# Antibody variants against a methyltransferase DNA-binding domain protein

Target sequence: MDEELHEMIREVVRSIPRGRVATYGDVADLSRAPSPRLVGHVLNQDGHDLPWHRVLRANGTCAPHIADTQHQLLREEGVAVADGKIDLRTYRWEDAVTEKAEEPPGLW

Starting antibody Fv: VH: EVQLVQSGAEVKKPGASVKVSCKASGYTFTKFNMHWVRQAPGQGLEWIGGINPKNGTTFYRRKFQGRVTMTADTSTSTVYMELSSLRSEDTAVYYCARGGYDDDAFDYWGQGTLVTVSS VL: DVQVTQSPSSLSASVGDRVTITCRSSESVFNPFLNNLLSWYLHKPGKAPQLLIYEASTRASGVPDRFSGSGSGTDFTLTISSLQPEDFATYYCQQTGFDPFTFGQGTKVEIK

Folding the sequences together gives this model.
Amino acid sequence: MDEELHEMIREVVRSIPRGRVATYGDVADLSRAPSPRLVGHVLNQDGHDLPWHRVLRANGTCAPHIADTQHQLLREEGVAVADGKIDLRTYRWEDAVTEKAEEPPGLW
Amino acid sequence: EVQLVQSGAEVKKPGASVKVSCKASGYTFTKFNMHWVRQAPGQGLEWIGGINPKNGTTFYRRKFQGRVTMTADTSTSTVYMELSSLRSEDTAVYYCARGGYDDDAFDYWGQGTLVTVSS
Amino acid sequence: DVQVTQSPSSLSASVGDRVTITCRSSESVFNPFLNNLLSWYLHKPGKAPQLLIYEASTRASGVPDRFSGSGSGTDFTLTISSLQPEDFATYYCQQTGFDPFTFGQGTKVEIK
């Protein structure tokens, strides 16, 4: 993975405010990653100092392996978890829906 | 109801280009990646690449880089794949497929477009 | 590139049989944030492929419960508990954990 992209993904995740959430797709869009799965790779490899618990699946759920820990951390921030889901309409980070306009993809 | 409708079959000569379209309906076009997969006669499935239609970011399998261009038109909810410098081994059925926003599982597929490359 | 290898390449079975297909990835496709990035598809000639299973074991919408997936890391299995006439097809596994995405070579399930 490109080192610049890796750090951009990390910076986007770091920027998610306490008590707010973003999806893997949201992080990918903001960092201009080609797919949301690269976000998950960065979090697995180098996410220990990041608020990874604020990153959710598109339907507001968490991966089964980390779900209990992620729910606990989110509840500590005042984020309600109901039936394993977080209501994205209530908690989604405002900047995650910002339109992108900058660099054209696939340049070179 | 999610639908992906592709353009019709094409017959091309070696060295030409082909542009296949995939029109999406029944969902928010910009929320899902679109992928292209082909199947040559008697062969398995081969992933070509994909595009994020929200920002136009593309990701191509290396063997196709330099020959493939994918674009998205959000006003018509349509993705295009153009493959240039065609060879006889490019003869295949080409599919578009919607990738999940989180996991890139291909949950809906177009009907397929036969591209035949022959002299 | 990450290789995914299916076994068997083909099999013959009768309606009602239990069918098991395996898929082995050359690298682990497990990630605790993303789960197992392994999917199964059904493909019939002249039709589009159909997603059966994603994340190794989650059944896609509208897929009958006779289809199940299992496994983690490198070794995965698709099971059809009681084969039906409409299940005679070619099955593909696919990994999406690594670029490029790769499909297995396919397993053709034929009527005996």
């Amino acid at each position: 993975m490109d080192e610049e992209l890796h750090e951009m993904i990390r910076e986007v995740v770091r920027s998610i405010p306490r008590g707010r959430v973003a999806t893997y797709g949201d992080v990918a869009d903001l960092s201009r990653a080609p797919s949301p799965r690269l976000v998950g790779h960065v979090l697995n490899q180098d996410g220990h100092d990041l608020p990874w618990h604020r990153v959710l699946r598109a339907n507001g759920t968490c991966a089964p392996h980390i779900a209990d820990t992620q729910h606990q951390l989110l509840r500590e921030e005042g984020v309600a978890v109901a039936d394993g889901k977080i209501d994205l309409r209530t908690y989604r980070w405002e900047d995650a829906v910002t339109e992108k306009a900058e660099e054209p993809p696939g340049l070179w | 109801e999610v639908q992906l409708v592709q353009s019709g079959a094409e017959v091309k000569k070696p060295g030409a280009s082909v542009k296949v379209s995939c029109k999406a309906s029944g969902y928010t076009f910009t929320k899902f990646n679109m992928h292209w997969v082909r199947q040559a006669p008697g062969q398995g499935l081969e992933w070509i690449g994909g595009i994020n239609p929200k920002n136009g970011t593309t990701f191509y399998r290396r063997k196709f880089q330099g020959r493939v261009t994918m674009t998205a038109d959000t006003s018509t909810s349509t993705v295009y794949m153009e493959l240039s410098s065609l060879r006889s081994e490019d003869t295949a059925v080409y599919y578009c497929a919607r990738g999940g926003y989180d996991d890139d599982a291909f949950d809906y597929w177009g009907q397929g477009t036969l591209v035949t490359v022959s002299s | 590139d990450v290789q995914v290898t299916q076994s068997p390449s083909s099999l013959s079975a009768s309606v009602g049989d239990r069918v098991t297909i395996t898929c082995r990835s050359s690298e682990s496709v497990f990630n605790p944030f993303l789960n197992n990035l392994l999917s199964w598809y059904l493909h019939k000639p002249g039709k589009a492929p159909q997603l059966l299973i994603y994340e190794a074991s989650t059944r896609a919408s509208g897929v009958p419960d006779r289809f199940s997936g299992s496994g983690s890391g490198t070794d995965f299995t698709l099971t059809i508990s009681s084969l039906q006439p409409e299940d005679f097809a070619t099955y593909y596994c696919q990994q999406t954990g690594f670029d490029p995405f790769t499909f297995g070579q396919g397993t053709k399930v034929e009527i005996k």

The target was a methylated-DNA-[protein]-cysteine S-methyltransferase DNA binding domain-containing protein from Actinomycetes. The heavy chain met it around target Asp29, Pro34 and Ala58. The light chain covered the target's helical residues Tyr24, Arg37, Gly40, His41, Leu43, Asn44 and Trp52, and reached its loop at His65 and Ile66.

Residues are numbered sequentially along each chain. All structures and binding effects here were computed, and however reasonable they look, none was measured. Each round mutated the best design so far, called the template, and was compared with it.

## Round 1: light-chain Phe33Met

Light-chain Phe33, in CDR-L1, lay among target Tyr24, Leu43, Asn44, Trp52 and Ile66, its backbone hydrogen-bonded to Tyr24. With methionine, predicted binding was weaker. The backbone bond survived, but packing shrank to Leu43 and Trp52, suggesting that a slender, flexible chain filled this largely hydrophobic pocket less well than a ring.

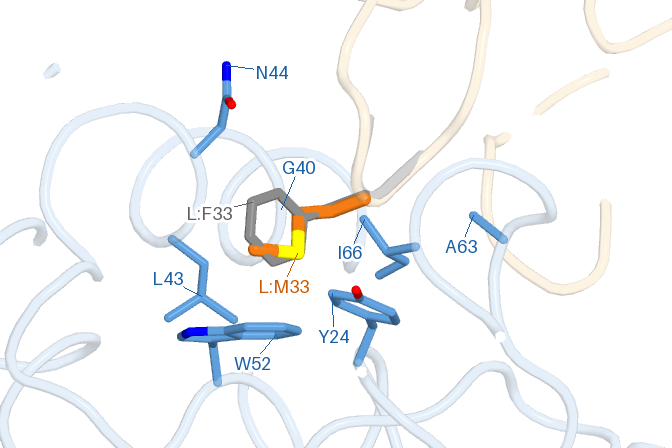
Light-chain Phe33Met, with the old side chain gray, the new one orange, and target residues including Tyr24, Leu43 and Trp52 blue. These views use one predicted model apiece and draw its polar contacts as dashes; the text follows the consensus of the predictions, so the two can differ.

## Round 2: light-chain Asn31Tyr + Pro32Tyr

Both CDR-L1 residues rested against target Asn44, and Asn31 also hydrogen-bonded to the backbone of target Gly40. The pair underperformed badly in silico. Tyr31 contacted target Gly40, His41 and Asn44, and Tyr32 reached His65 and Ile66. The Gly40 bond vanished, as did one from light-chain Gly97 to target His41, so the larger rings may have unseated the loop.

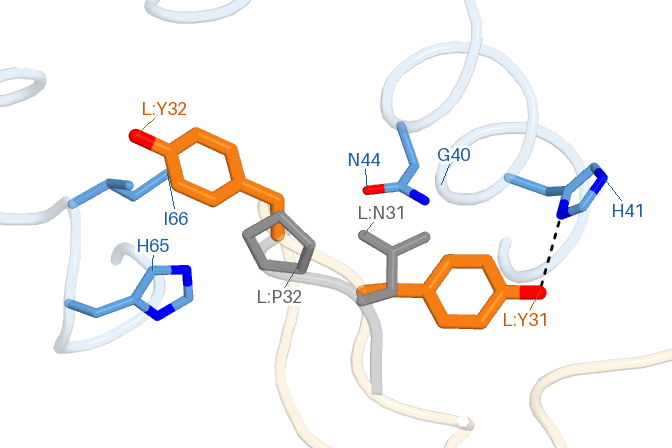
Light-chain Asn31Tyr + Pro32Tyr beside target Gly40, His41, Asn44, His65 and Ile66.

## Round 3: light-chain Phe33Val

Valine replaced the ring in the pocket around target Leu43 and Trp52. Predicted binding was far weaker, and the complex could not be modelled reliably. A short, branched side chain probably could not reach far enough inside.

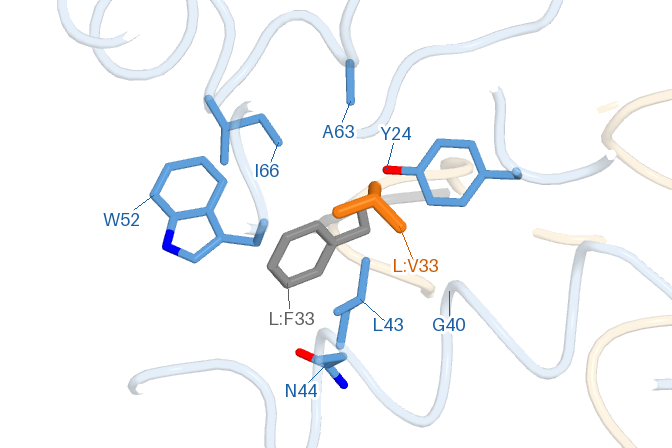
Light-chain Phe33Val with target Tyr24, Leu43, Trp52 and Ile66.

## Round 4: light-chain Asn35Asp

Asn35 of CDR-L1 only grazed target Arg57 and Pro64. Aspartate left predicted binding about the same, and the template was kept. It formed a salt bridge with Arg57, perhaps offset by the cost of stripping water from the charges or by a lost hydrogen bond between heavy-chain Tyr101 and target Asp29.

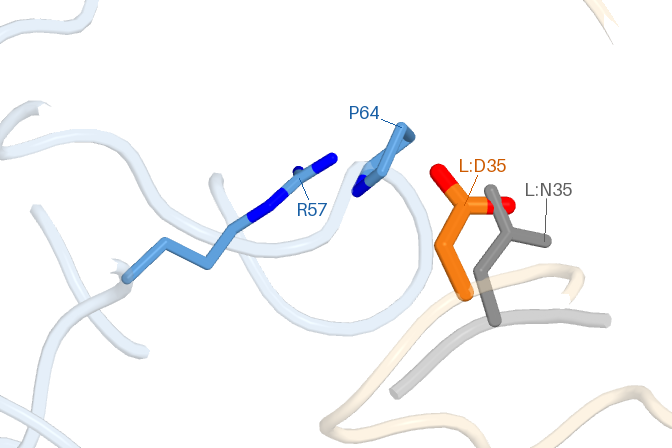
Light-chain Asn35Asp near target Arg57 and Pro64.

## Round 5: light-chain Phe101Val

In CDR-L3, Phe101 leaned against target Arg37. The valine variant roughly matched the template in silico and was not retained. Valine hardly reached Arg37, which suggested that the ring's contact had contributed little.

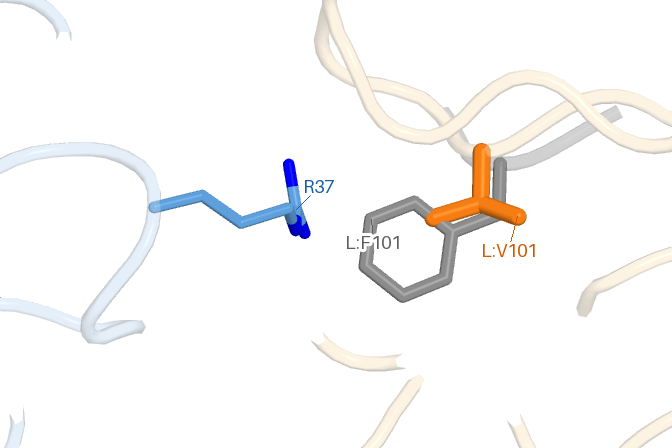
Light-chain Phe101Val next to target Arg37.

## Round 6: light-chain Asn31Trp + Phe33Met

These mutations replaced the asparagine bonded to target Gly40 and the ring beside target Leu43 and Trp52. Much weaker predicted binding followed, with no dependable model of the complex. Methionine alone had cost less in round 1, so the bulky tryptophan probably added to the damage.

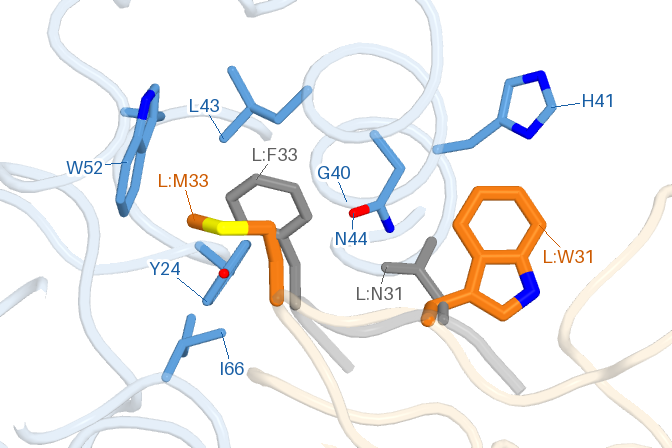
Light-chain Asn31Trp + Phe33Met with target Gly40, His41, Leu43 and Trp52.

## Round 7: light-chain Asp99Trp

Asp99 of CDR-L3 formed a salt bridge with target Arg37. Predicted binding was essentially unchanged with tryptophan, so the template stayed. The indole lay against target Pro34 and Ser35, while hydrogen bonds elsewhere were both gained and lost. These changes apparently balanced the missing salt bridge.

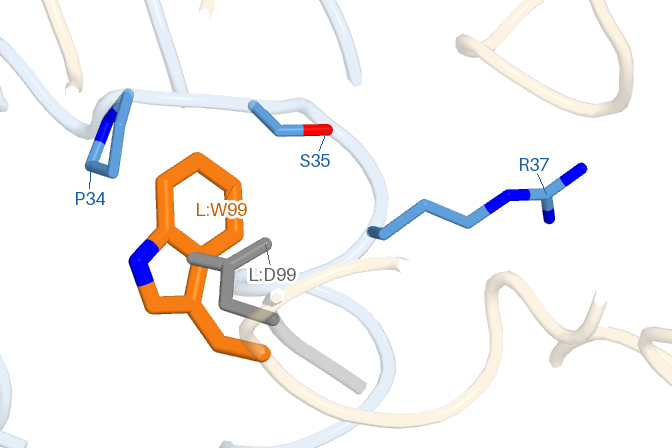
Light-chain Asp99Trp beside target Pro34, Ser35 and Arg37.

## Round 8: light-chain Phe98Glu

Phe98, also in CDR-L3, made only glancing contact with target Arg37. The glutamate variant outperformed the template in silico and replaced it. Glu98 had no stable target partner, although heavy-chain Asn33 gained a hydrogen bond to the backbone of target Pro34. That bond had also appeared in rounds 4 and 7 without a net benefit, so the contacts did not readily explain the gain.

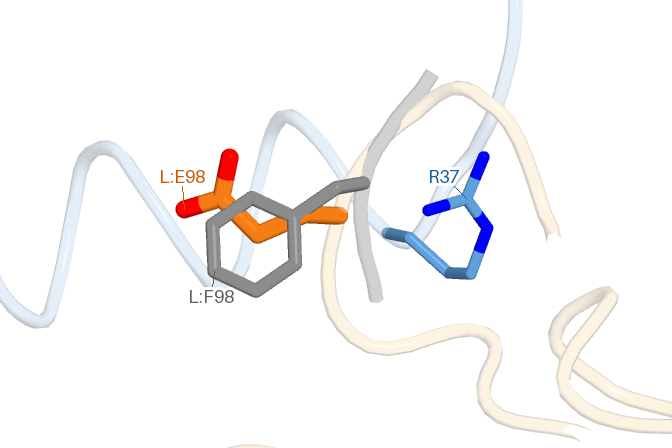
Light-chain Phe98Glu with target Arg37.

## Round 9: light-chain Asn35Gly

Glycine removed the CDR-L1 side chain that skimmed target Arg57 and Pro64. This variant underperformed in silico. Gly35 had only marginal contact with Arg57, and light-chain Asn31 lost its packing against target Asn44. Since aspartate had been tolerated here, glycine may have made the loop too flexible.

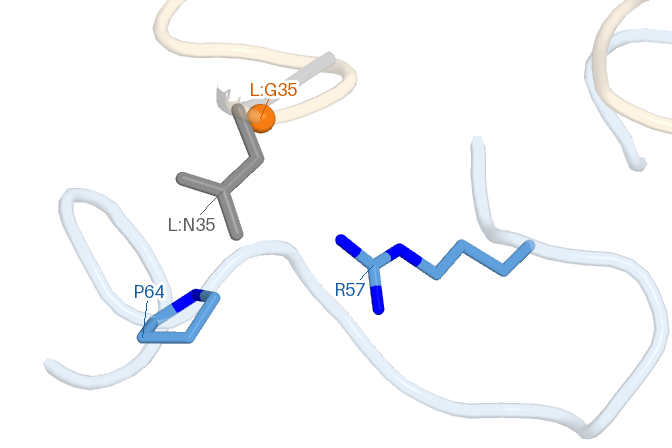
Light-chain Asn35Gly near target Arg57 and Pro64.

## Round 10: heavy-chain Asn55Phe

Asn55 of CDR-H2 was just within reach of target Asp29 and Arg32. Predicted binding was stronger with phenylalanine, and the mutation joined the template. The ring settled against both residues, while heavy-chain Asn52 traded its hydrogen bond to target Asp29 for packing against Pro34. Aromatic rings lie well along arginine side chains, and the added contact plausibly supplied the gain.

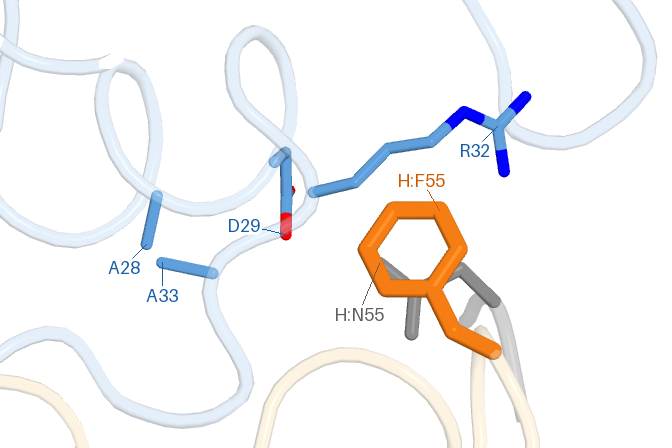
Heavy-chain Asn55Phe beside target Ala28, Asp29, Arg32 and Ala33.

## Round 11: heavy-chain Phe55Tyr + Asp103Tyr

Phe55 covered target Asp29 and Arg32, whereas Asp103 of CDR-H3 merely brushed target Arg37. Together the tyrosines made predicted binding far weaker. Tyr55 kept only Arg32, Tyr103 found no firm contact, and light-chain Phe33 lost its backbone bond to target Tyr24. Neither mutation was tried alone, so the loss could not be assigned to either.

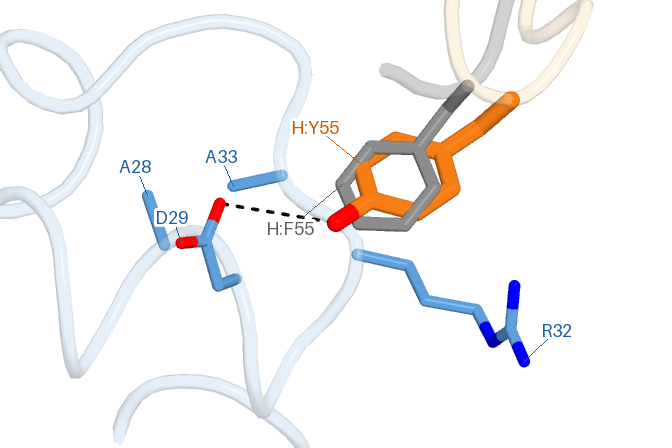
Heavy-chain Phe55Tyr with target Asp29 and Arg32.

## Round 12: light-chain Pro32Tyr

In this template, Pro32 touched target Asn44 and His65. Tyrosine underperformed by a wide margin in silico. Its backbone hydrogen-bonded to both and it contacted His65 and Ile66, but neighbouring light-chain Phe33 lost its bond to target Tyr24. Proline's rigidity probably helped hold CDR-L1 in shape, which would also fit round 2.

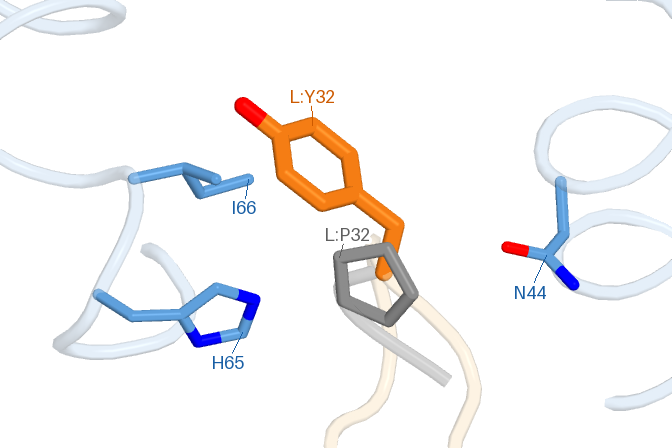
Light-chain Pro32Tyr beside target Asn44, His65 and Ile66.

## Round 13: heavy-chain Asn52Thr

Asn52 of CDR-H2 sat against target Pro34 and hydrogen-bonded to its backbone. Threonine gave weaker predicted binding. It kept both interactions, so the cause may have been indirect: heavy-chain Thr57 lost its contact with target Pro34, and light-chain Pro32 with target His65.

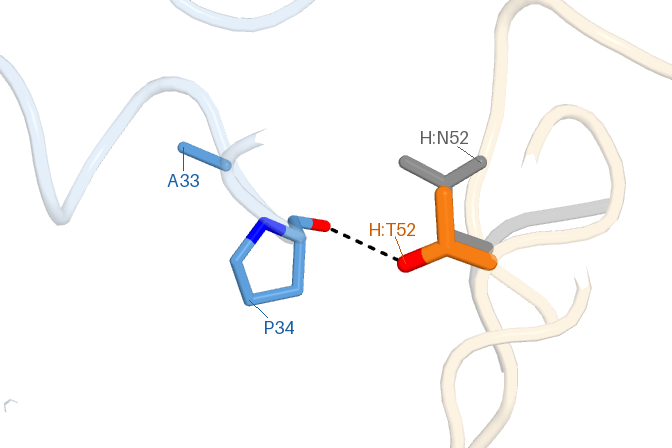
Heavy-chain Asn52Thr next to target Ala33 and Pro34.

## Round 14: light-chain Phe33Asn

Asparagine took the place of the ring contacting target Leu43, Asn44, Trp52 and Ile66. In silico, the variant underperformed severely. It kept the backbone bond to target Tyr24, lay against that residue and bonded to the Asn44 backbone, but lost Leu43, Trp52 and Ile66. Polar contacts seemed a poor substitute for filling the pocket.

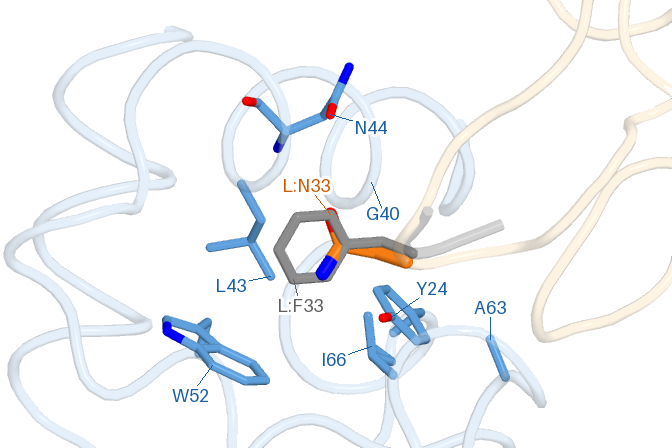
Light-chain Phe33Asn among target Tyr24, Leu43, Asn44, Trp52 and Ile66.

## Round 15: heavy-chain Asn33Trp

Heavy-chain Asn33, in CDR-H1, hydrogen-bonded to the backbone of target Pro34. Predicted binding became much weaker with tryptophan. The bond remained and the indole touched target Ala28, Pro34, Ser35 and Pro36, while heavy-chain Asn52 lost its Pro34 packing. Crowding was possible, but the contacts alone did not explain so large a drop.

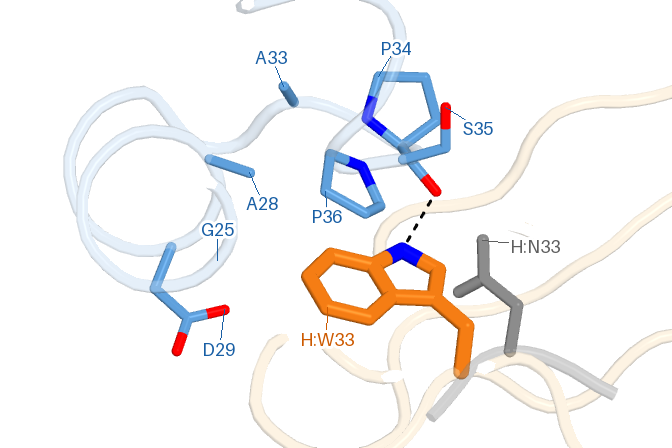
Heavy-chain Asn33Trp with target Ala28, Pro34, Ser35 and Pro36.

## Round 16: light-chain Phe30Tyr

Phe30 of CDR-L1 rested on target His65. The tyrosine variant underperformed in silico. It kept that contact and added a hydrogen bond to His65, but light-chain Pro32 no longer lay against the histidine. The new bond may not have repaid the cost of taking a hydroxyl out of water.

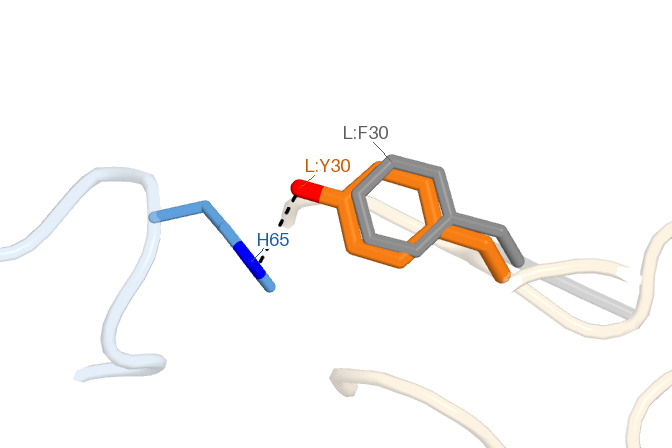
Light-chain Phe30Tyr beside target His65.

## Round 17: heavy-chain Tyr101Glu + light-chain Gly97Leu

Tyr101 of CDR-H3 contacted target Gly25 and Ala58, and the backbone of Gly97 in CDR-L3 hydrogen-bonded to target His41. The pair gave stronger predicted binding and became the template. Glu101 retained only Ala58. Leu97 kept the His41 bond, laid its side chain against that residue and added a backbone bond to target Arg37, which lost its salt bridge with light-chain Asp99. The new packing and the smaller, acidic CDR-H3 residue could each have helped, as neither was tested separately.

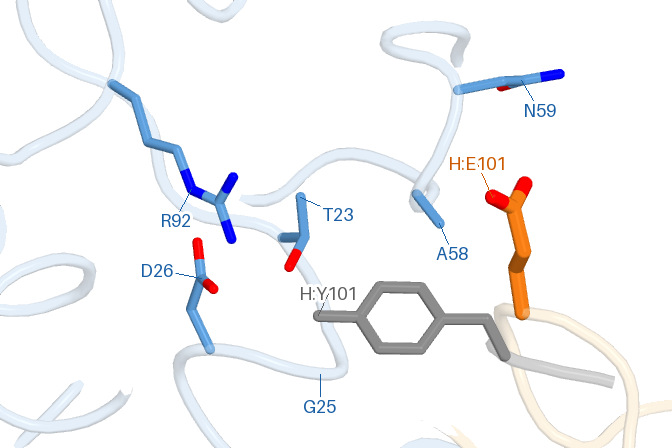
Heavy-chain Tyr101Glu near target Gly25, Asp26, Ala58 and Arg92.

## Round 18: heavy-chain Lys54Glu + Asp103His

Lys54 of CDR-H2 formed a salt bridge with target Asp29, while Asp103 now hydrogen-bonded to target Ser35 and touched Pro36. Predicted binding hardly moved, and the template stood. Glu54 put a like charge near Asp29, and His103 had no lasting contact. Compensation may have come from heavy-chain Asn52 and Asp104, which engaged target Pro34 and Arg37, respectively.

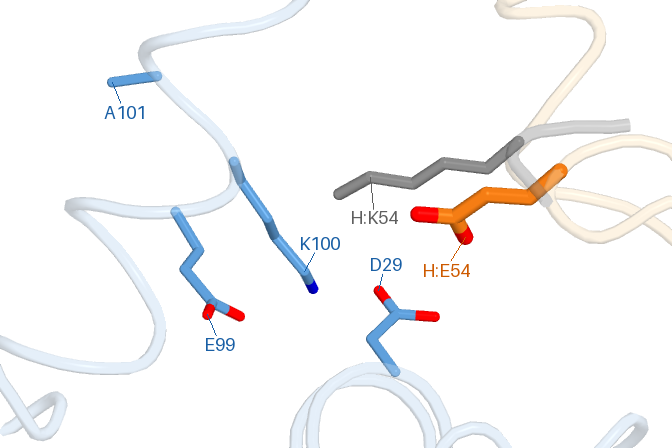
Heavy-chain Lys54Glu with target Asp29, Glu99, Lys100 and Ala101.

## The final design

The best design was that of round 17, carrying heavy-chain Asn55Phe + Tyr101Glu and light-chain Gly97Leu + Phe98Glu. It far outperformed the start in silico, and its interface was modelled with confidence.

Final sequence: VH: EVQLVQSGAEVKKPGASVKVSCKASGYTFTKFNMHWVRQAPGQGLEWIGGINPKFGTTFYRRKFQGRVTMTADTSTSTVYMELSSLRSEDTAVYYCARGGEDDDAFDYWGQGTLVTVSS VL: DVQVTQSPSSLSASVGDRVTITCRSSESVFNPFLNNLLSWYLHKPGKAPQLLIYEASTRASGVPDRFSGSGSGTDFTLTISSLQPEDFATYYCQQTLEDPFTFGQGTKVEIK

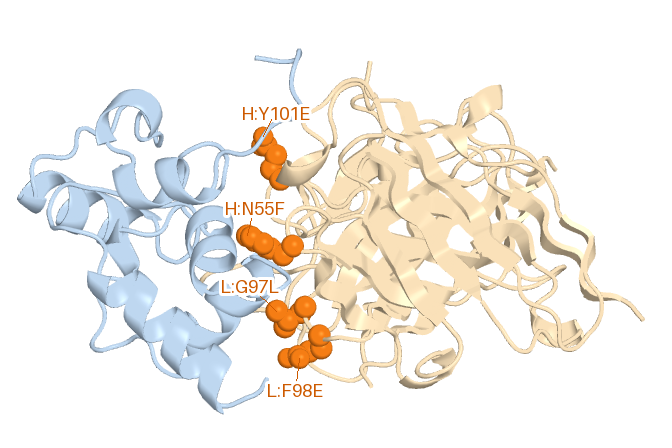
The final complex, with the target pale blue, the antibody pale orange, and side chains that differ from the start as orange spheres.

## What this target wants from a binder

The predictions favored an intact CDR-L1, with light-chain Phe33 filling the pocket at target Tyr24, Leu43, Trp52 and Ile66. Methionine there was worse, and valine and asparagine far worse. Around it, they preferred light-chain Phe30 without a hydroxyl, a compact Asn31, a rigid Pro32, and asparagine or aspartate over glycine at position 35.

On the heavy chain, they favored phenylalanine at position 55 against target Asp29 and Arg32, and small amides at positions 33 and 52 near target Pro34. Glutamate was preferred to phenylalanine at light-chain position 98, and light-chain Leu97 and heavy-chain Glu101 were favored as a pair.

Light-chain positions 99 and 101 tolerated the changes tried, and gaining or losing a salt bridge was a poor guide to predicted binding. The main things to avoid were shrinking the pocket residue and putting large aromatics at light-chain positions 31 and 32 or heavy-chain position 33, even where they made new contacts.